# Editing a nanobody against purine nucleoside phosphoramidase

Target, purine nucleoside phosphoramidase: MAQRMAIMKKENVVAEETIFSKIIRREIPSDIVYQDDLVTAFRDISPQAPTHILIIPNILIPTVNDVSTEHEQALGRMITVAAKIAEQEGIAEDGYRLIMNTNRHGGQEVYHIHMHLLGGRPLGPMLAHKGL

Starting nanobody binder, numbered sequentially along the chain: EVKLVESGGGLVQPGGSLRLSCAASGSISSLRFIGWYRQTPGKQRDLVADINNIDFTRYGDSVKGRFTISRDNTKNTVYLQMNSLKPEDTAVYYCNGYLKNNNQYWGQGTQVTVSS

All structures and binding outcomes here are computed, not measured.

1. The binder takes tyrosine in place of Asn52 and serine in place of Arg58, which is predicted to destabilize the complex greatly. In the starting design, Asn52 hydrogen-bonds to the backbone of target Gln35, while Arg58 hydrogen-bonds to that glutamine and lies against target Gln35, Asp36 and Asp37. The variant cannot be placed reliably, and neither edit can be blamed alone.

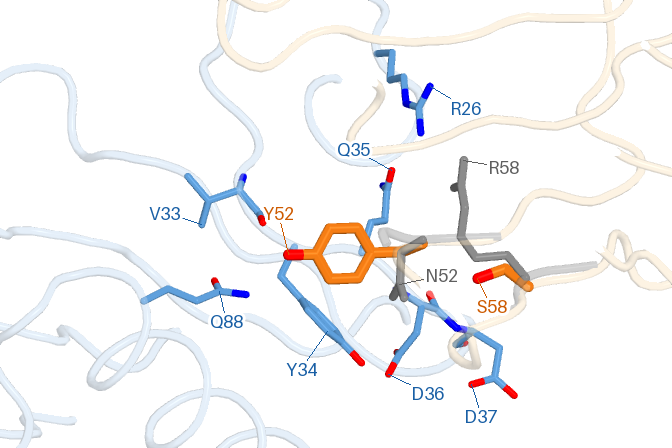
Tyrosine in place of Asn52 and serine in place of Arg58, overlaid on the earlier pose near target Gln35 and Asp36, with old side chains gray, new ones orange and target residues blue. Only one of the repeated predictions is pictured each time, with dashes for its possible hydrogen bonds; a bond that most other predictions lack is treated as absent in the text.

2. Tryptophan in place of Asn52, with glutamine in place of Arg58, is computed to be very unfavorable against the starting design. No dependable binding mode emerges. A bulky ring may not fit beside target Gln35, and glutamine lacks the positive charge that could complement target Asp36 and Asp37.

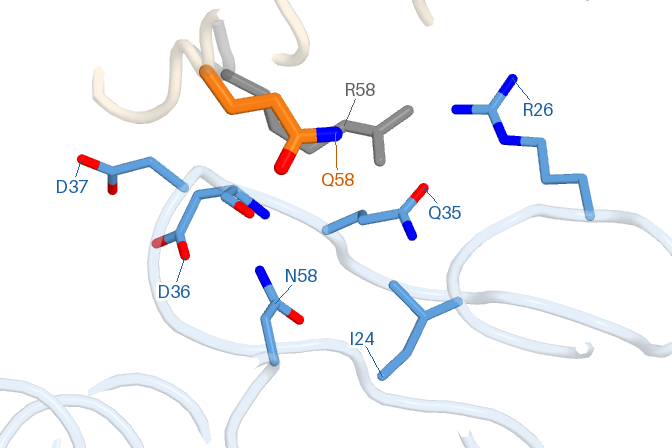
Glutamine in place of Arg58, overlaid on the earlier pose beside target Gln35, Asp36 and Asp37.

3. Aspartate in place of Phe56 and glycine in place of Tyr98 are together predicted to destabilize the complex severely. Phe56 rests on target Asp36 and Arg77. Tyr98 contacts target Arg26 and Ile32 and hydrogen-bonds to the target backbone at Ser30 and Ile32. The variant's pose is uncertain; losing both rings, or bringing an acid near target Asp36, could be responsible.

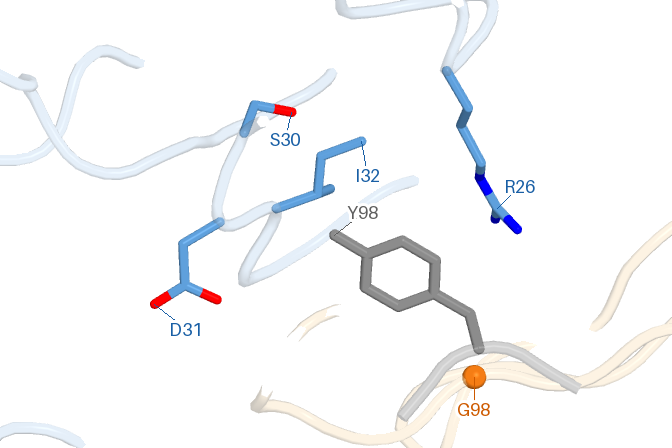
Glycine in place of Tyr98, overlaid on the earlier pose near target Arg26, Ser30 and Ile32.

4. Leucine in place of Arg58, on its own, is computed to be highly unfavorable, leaving no credible pose. The arginine therefore appears valuable around target Gln35, Asp36 and Asp37, despite sitting near the like charge of target Arg26.

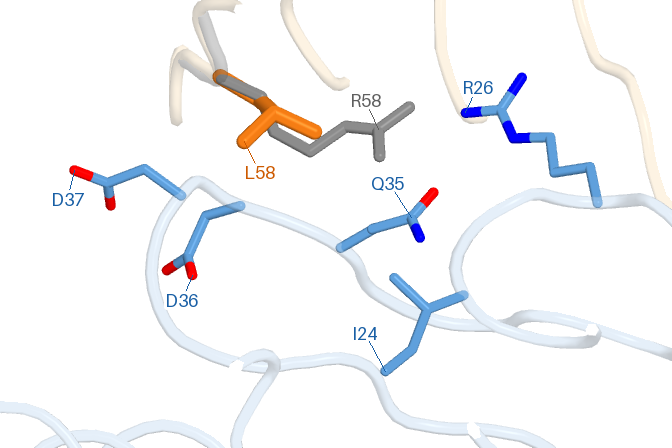
Leucine in place of Arg58, overlaid on the earlier pose near target Arg26, Gln35 and Asp36.

5. Asparagine in place of Arg58 and leucine in place of Asn101 are predicted to destabilize the complex greatly, so the starting design remains the running best. Asn101 originally touches target Asp31 and bonds to it through the binder's backbone. Leucine could keep such a bond, which casts suspicion on the lost arginine, but the new pose is too uncertain to tell.

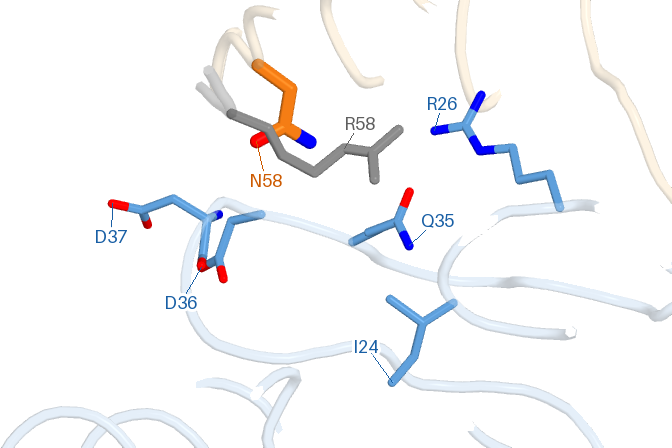
Asparagine in place of Arg58, with target Arg26, Gln35, Asp36 and Asp37.

6. Glycine in place of Asn52 and serine in place of Phe56 are predicted to stabilize the complex, and both enter the running best. Gly52 makes no lasting contact, but Ser56 takes over the hydrogen bond to the backbone of target Gln35 and meets target Tyr34, whereas phenylalanine lay on target Asp36 and Arg77.

Binder Ile54 now reaches target Gln88, and binder Asn101 and Asn102 bond to the target backbone at Ser30 and Arg26, respectively. Hydrogen bonds from binder Thr57, Asn96 and Asn101 to target Asp37, Arg26 and Asp31, respectively, disappear. Smaller side chains may let the binder settle differently, though the credit belongs to the pair.

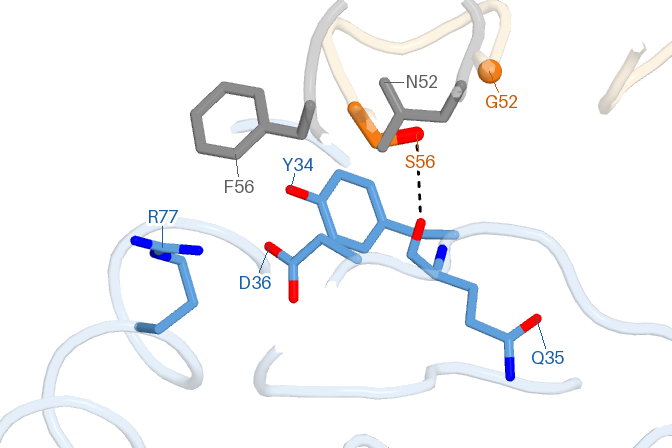
Glycine in place of Asn52 and serine in place of Phe56, with target Tyr34, Gln35, Asp36 and Arg77.

7. With threonine in place of Phe33 and tryptophan in place of Tyr59, the variant is computed to be very unfavorable against the new running best. Phe33, in CDR1, spans target Arg26, Ile32, Tyr34 and Gln35; threonine only grazes that arginine. Binder position 59 keeps its backbone hydrogen bond to target Asp37, so the lost phenyl ring is the likelier cause, although it is not tested alone.

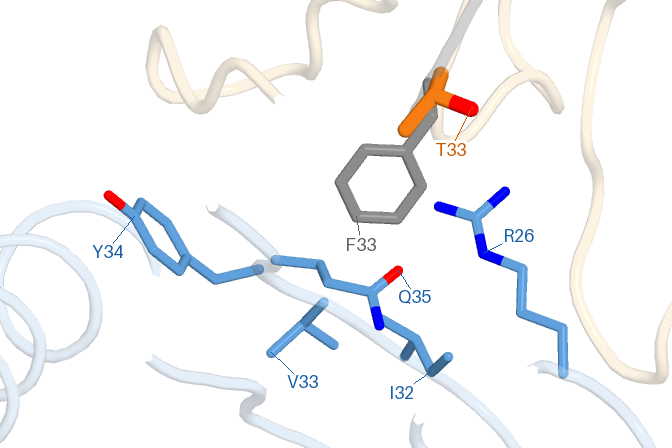
Threonine in place of Phe33, with target Arg26, Ile32, Tyr34 and Gln35.

8. Leucine in place of Asp55 is predicted to destabilize the complex. The aspartate only brushes target Tyr34 and Lys84, and leucine holds no consistent contact. Such light contacts explain little, though a longer-range attraction to the lysine may be lost.

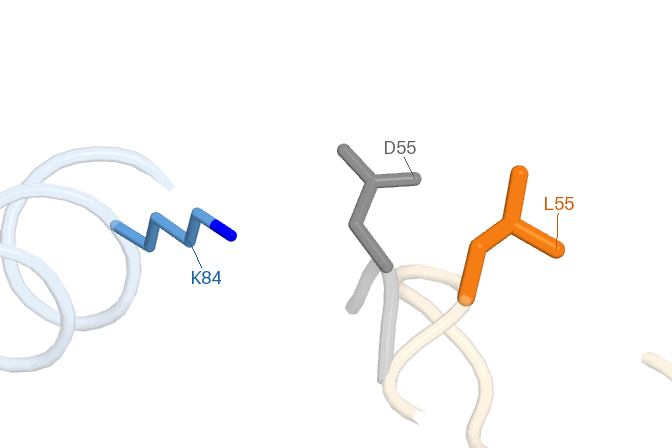
Leucine in place of Asp55, with target Lys84.

9. Tryptophan in place of Tyr98 is computed to be favorable and joins the running best. This CDR3 residue still lies against target Arg26 and Ile32 but gives up its hydrogen bonds to the target backbone. Binder Asn101 gains contact with target Pro29 and another bond to the backbone of target Ser30. Meanwhile, binder Arg32 leaves target Val33, and binder Arg58 loses its hydrogen bond to target Gln35. The broader ring may fit well enough to outweigh these losses.

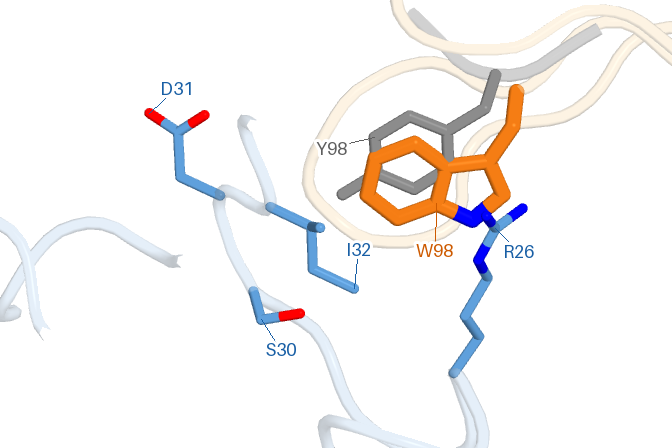
Tryptophan in place of Tyr98, with target Arg26, Ser30, Asp31 and Ile32.

10. Asparagine in place of Lys100 is computed to be unfavorable. Lysine leans on target Asp31, whereas the shorter, neutral asparagine makes no persistent contact. Neighboring binder residues Asn101 and Asn102 also rearrange or lose bonds to the target backbone. Lysine's reach and charge plausibly suit this acidic spot.

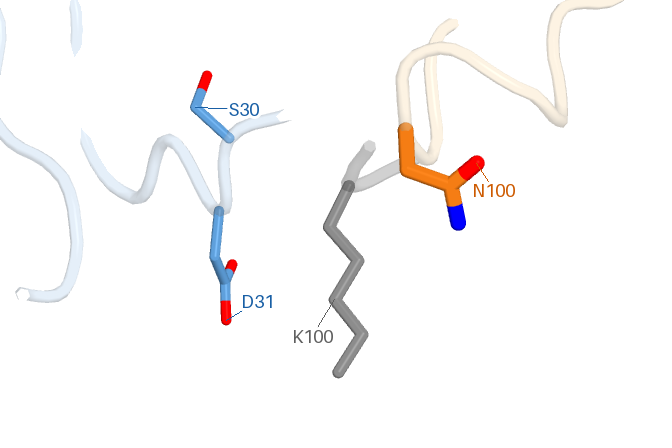
Asparagine in place of Lys100, with target Ser30 and Asp31.

11. Methionine in place of Phe33, paired with glutamate in place of Arg58, is predicted to destabilize the complex sharply. The variant has no trustworthy pose. Methionine may poorly imitate the flat ring over target Ile32 and Tyr34, while glutamate would bring negative charge toward target Asp36.

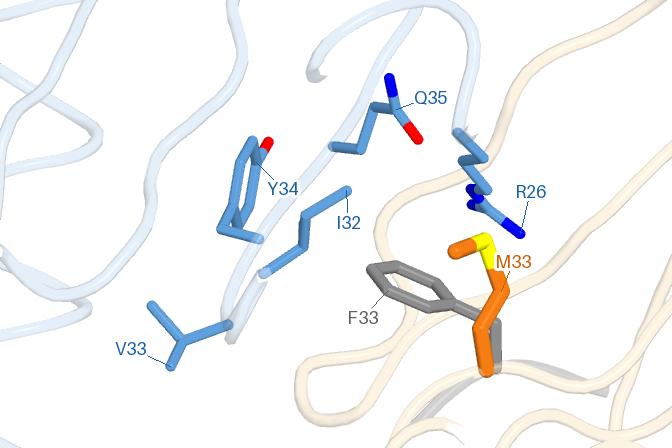
Methionine in place of Phe33, overlaid on the earlier pose near target Arg26, Ile32 and Tyr34.

12. Tyrosine in place of Asn101 is computed to be roughly neutral, and the running best keeps asparagine. Tyrosine preserves the backbone-to-backbone bond with target Ser30 and spreads from target Pro29 onto Ser30 and Asp31, but loses asparagine's other bond to that serine. These changes may cancel.

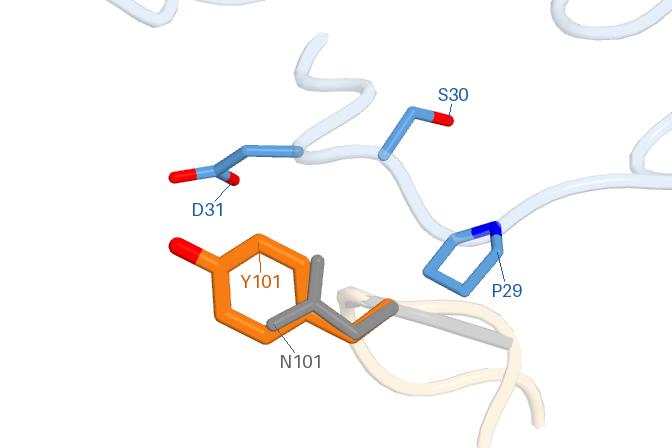
Tyrosine in place of Asn101, with target Pro29, Ser30 and Asp31.

13. Glutamate in place of Phe33 and threonine in place of Lys100 are computed to be strongly unfavorable, with no reliable placement. The pair would put a charge where the ring covers target Ile32 and Tyr34, and remove the lysine beside target Asp31. Either could contribute.

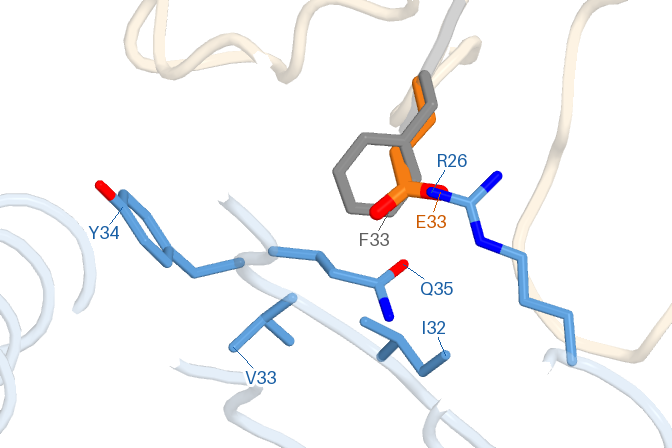
Glutamate in place of Phe33, overlaid on the earlier pose near target Ile32, Tyr34 and Gln35.

14. Valine in place of Arg58 is predicted to destabilize the complex greatly, and the binding mode becomes uncertain. Short, branched and uncharged, valine probably cannot reproduce arginine's interactions along target Gln35 and Asp36.

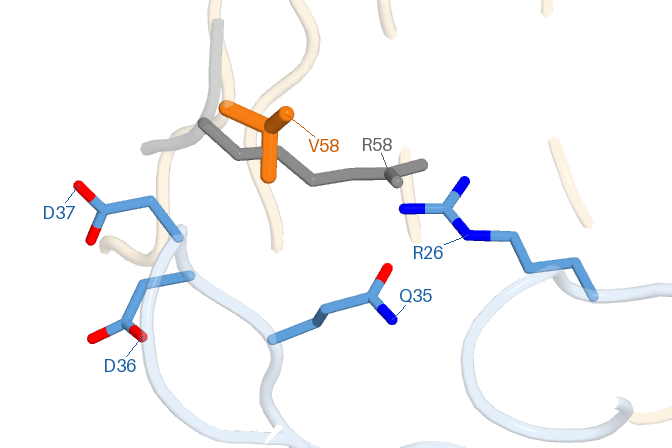
Valine in place of Arg58, with target Arg26, Gln35, Asp36 and Asp37.

15. A variant with methionine in place of Ile54 and histidine in place of Arg58 is computed to be very unfavorable. Ile54 nestles against target Tyr34 on a strand and target Lys84 and Gln88 on a helix. No convincing pose results, and since losing Arg58 could suffice, methionine's own effect is unknown.

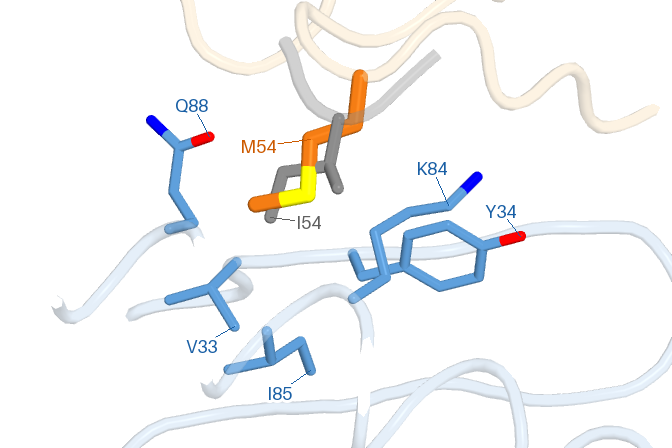
Methionine in place of Ile54, with target Tyr34, Lys84 and Gln88.

16. Aspartate in place of Arg58 is predicted to destabilize the complex severely, leaving its geometry unresolved. An acid would relieve the like-charge pairing with target Arg26, but lost contact with target Gln35 and repulsion from target Asp36 may matter more.

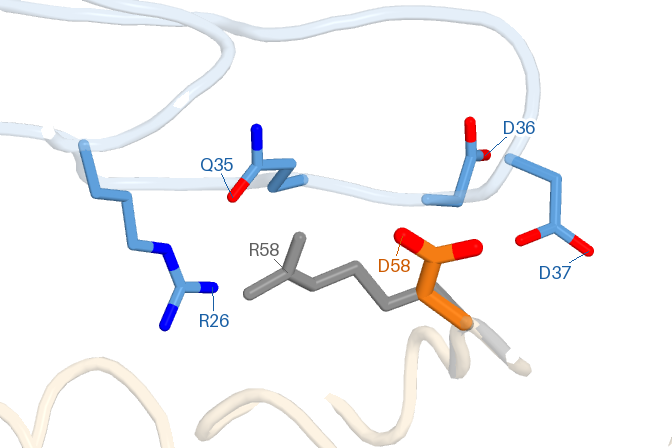
Aspartate in place of Arg58, overlaid on the earlier pose near target Arg26, Gln35 and Asp36.

17. Leucine in place of Arg58, now made on the current running best, is again computed to be highly unfavorable. Here leucine retains contact with target Gln35 and Asp36, but binder Tyr59 loses its backbone hydrogen bond to target Asp37. Filling the space seems insufficient without arginine's long, positively charged side chain.

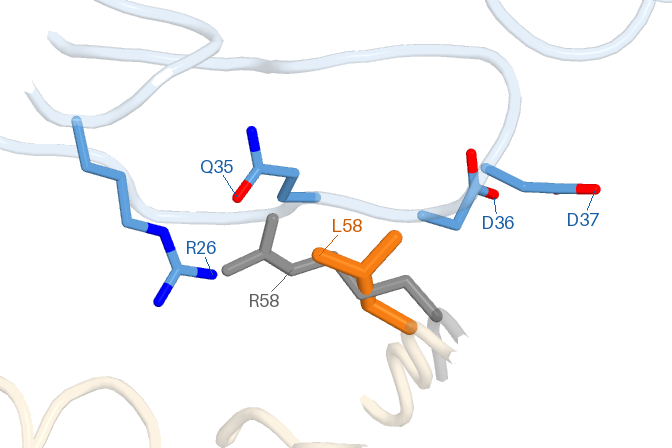
Leucine in place of Arg58, with target Arg26, Gln35, Asp36 and Asp37.

18. Isoleucine in place of Ser56 is predicted to destabilize the complex greatly. Serine touches target Tyr34 and hydrogen-bonds to the backbone of target Gln35; the variant cannot be positioned with confidence. The missing hydroxyl, or branching close to the binder's backbone, may be the cause.

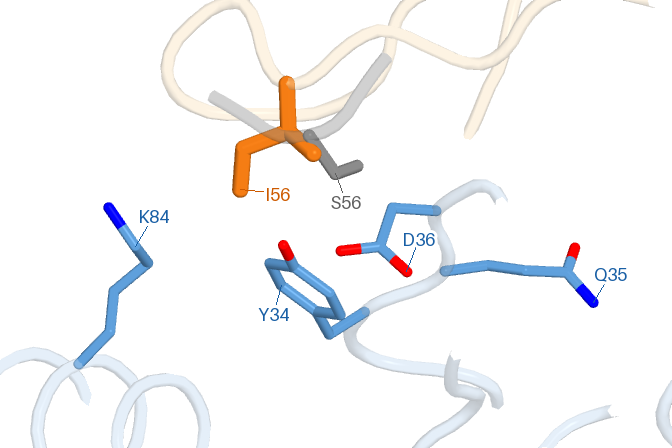
Isoleucine in place of Ser56, with target Tyr34, Gln35, Asp36 and Lys84.

The best design overall carries glycine in place of Asn52, serine in place of Phe56 and tryptophan in place of Tyr98. Together they are predicted to stabilize the complex greatly relative to the start, and the interface is modelled with confidence.

Final binder: EVKLVESGGGLVQPGGSLRLSCAASGSISSLRFIGWYRQTPGKQRDLVADIGNIDSTRYGDSVKGRFTISRDNTKNTVYLQMNSLKPEDTAVYYCNGWLKNNNQYWGQGTQVTVSS

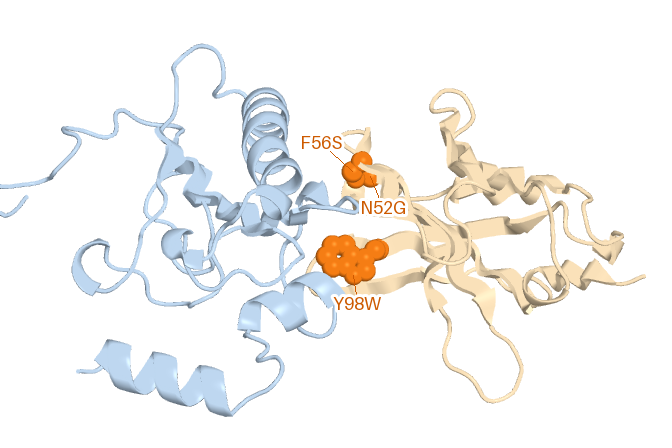
The whole final complex, with the target pale blue, the binder pale orange and side chains that differ from the start as orange spheres.

The predictions favor a binder that covers the target's loop and strand from Arg26 to Asp37. Aromatic rings, binder Phe33 and Trp98, lie over target Arg26 and Ile32. In CDR2, Gly52 with Ser56 is preferred, the serine bonding to the target backbone, while Ile54 reaches the nearby target helix.

Charged binder residues complete the site, above all Arg58 beside target Gln35 and Asp36, with Lys100 and Asp55 also worth keeping. Modelled salt bridges join binder Arg32, Asp50 and Lys64 to target Asp31, Arg26 and Asp37, respectively, though no variant tests them. Binder position 101 accepts asparagine or tyrosine, both keeping the backbone bond to target Ser30.

The predictions argue against replacing binder Arg58 or putting a branched, nonpolar residue at position 56. They also disfavor removing the ring of binder Phe33, although that evidence comes only from paired edits.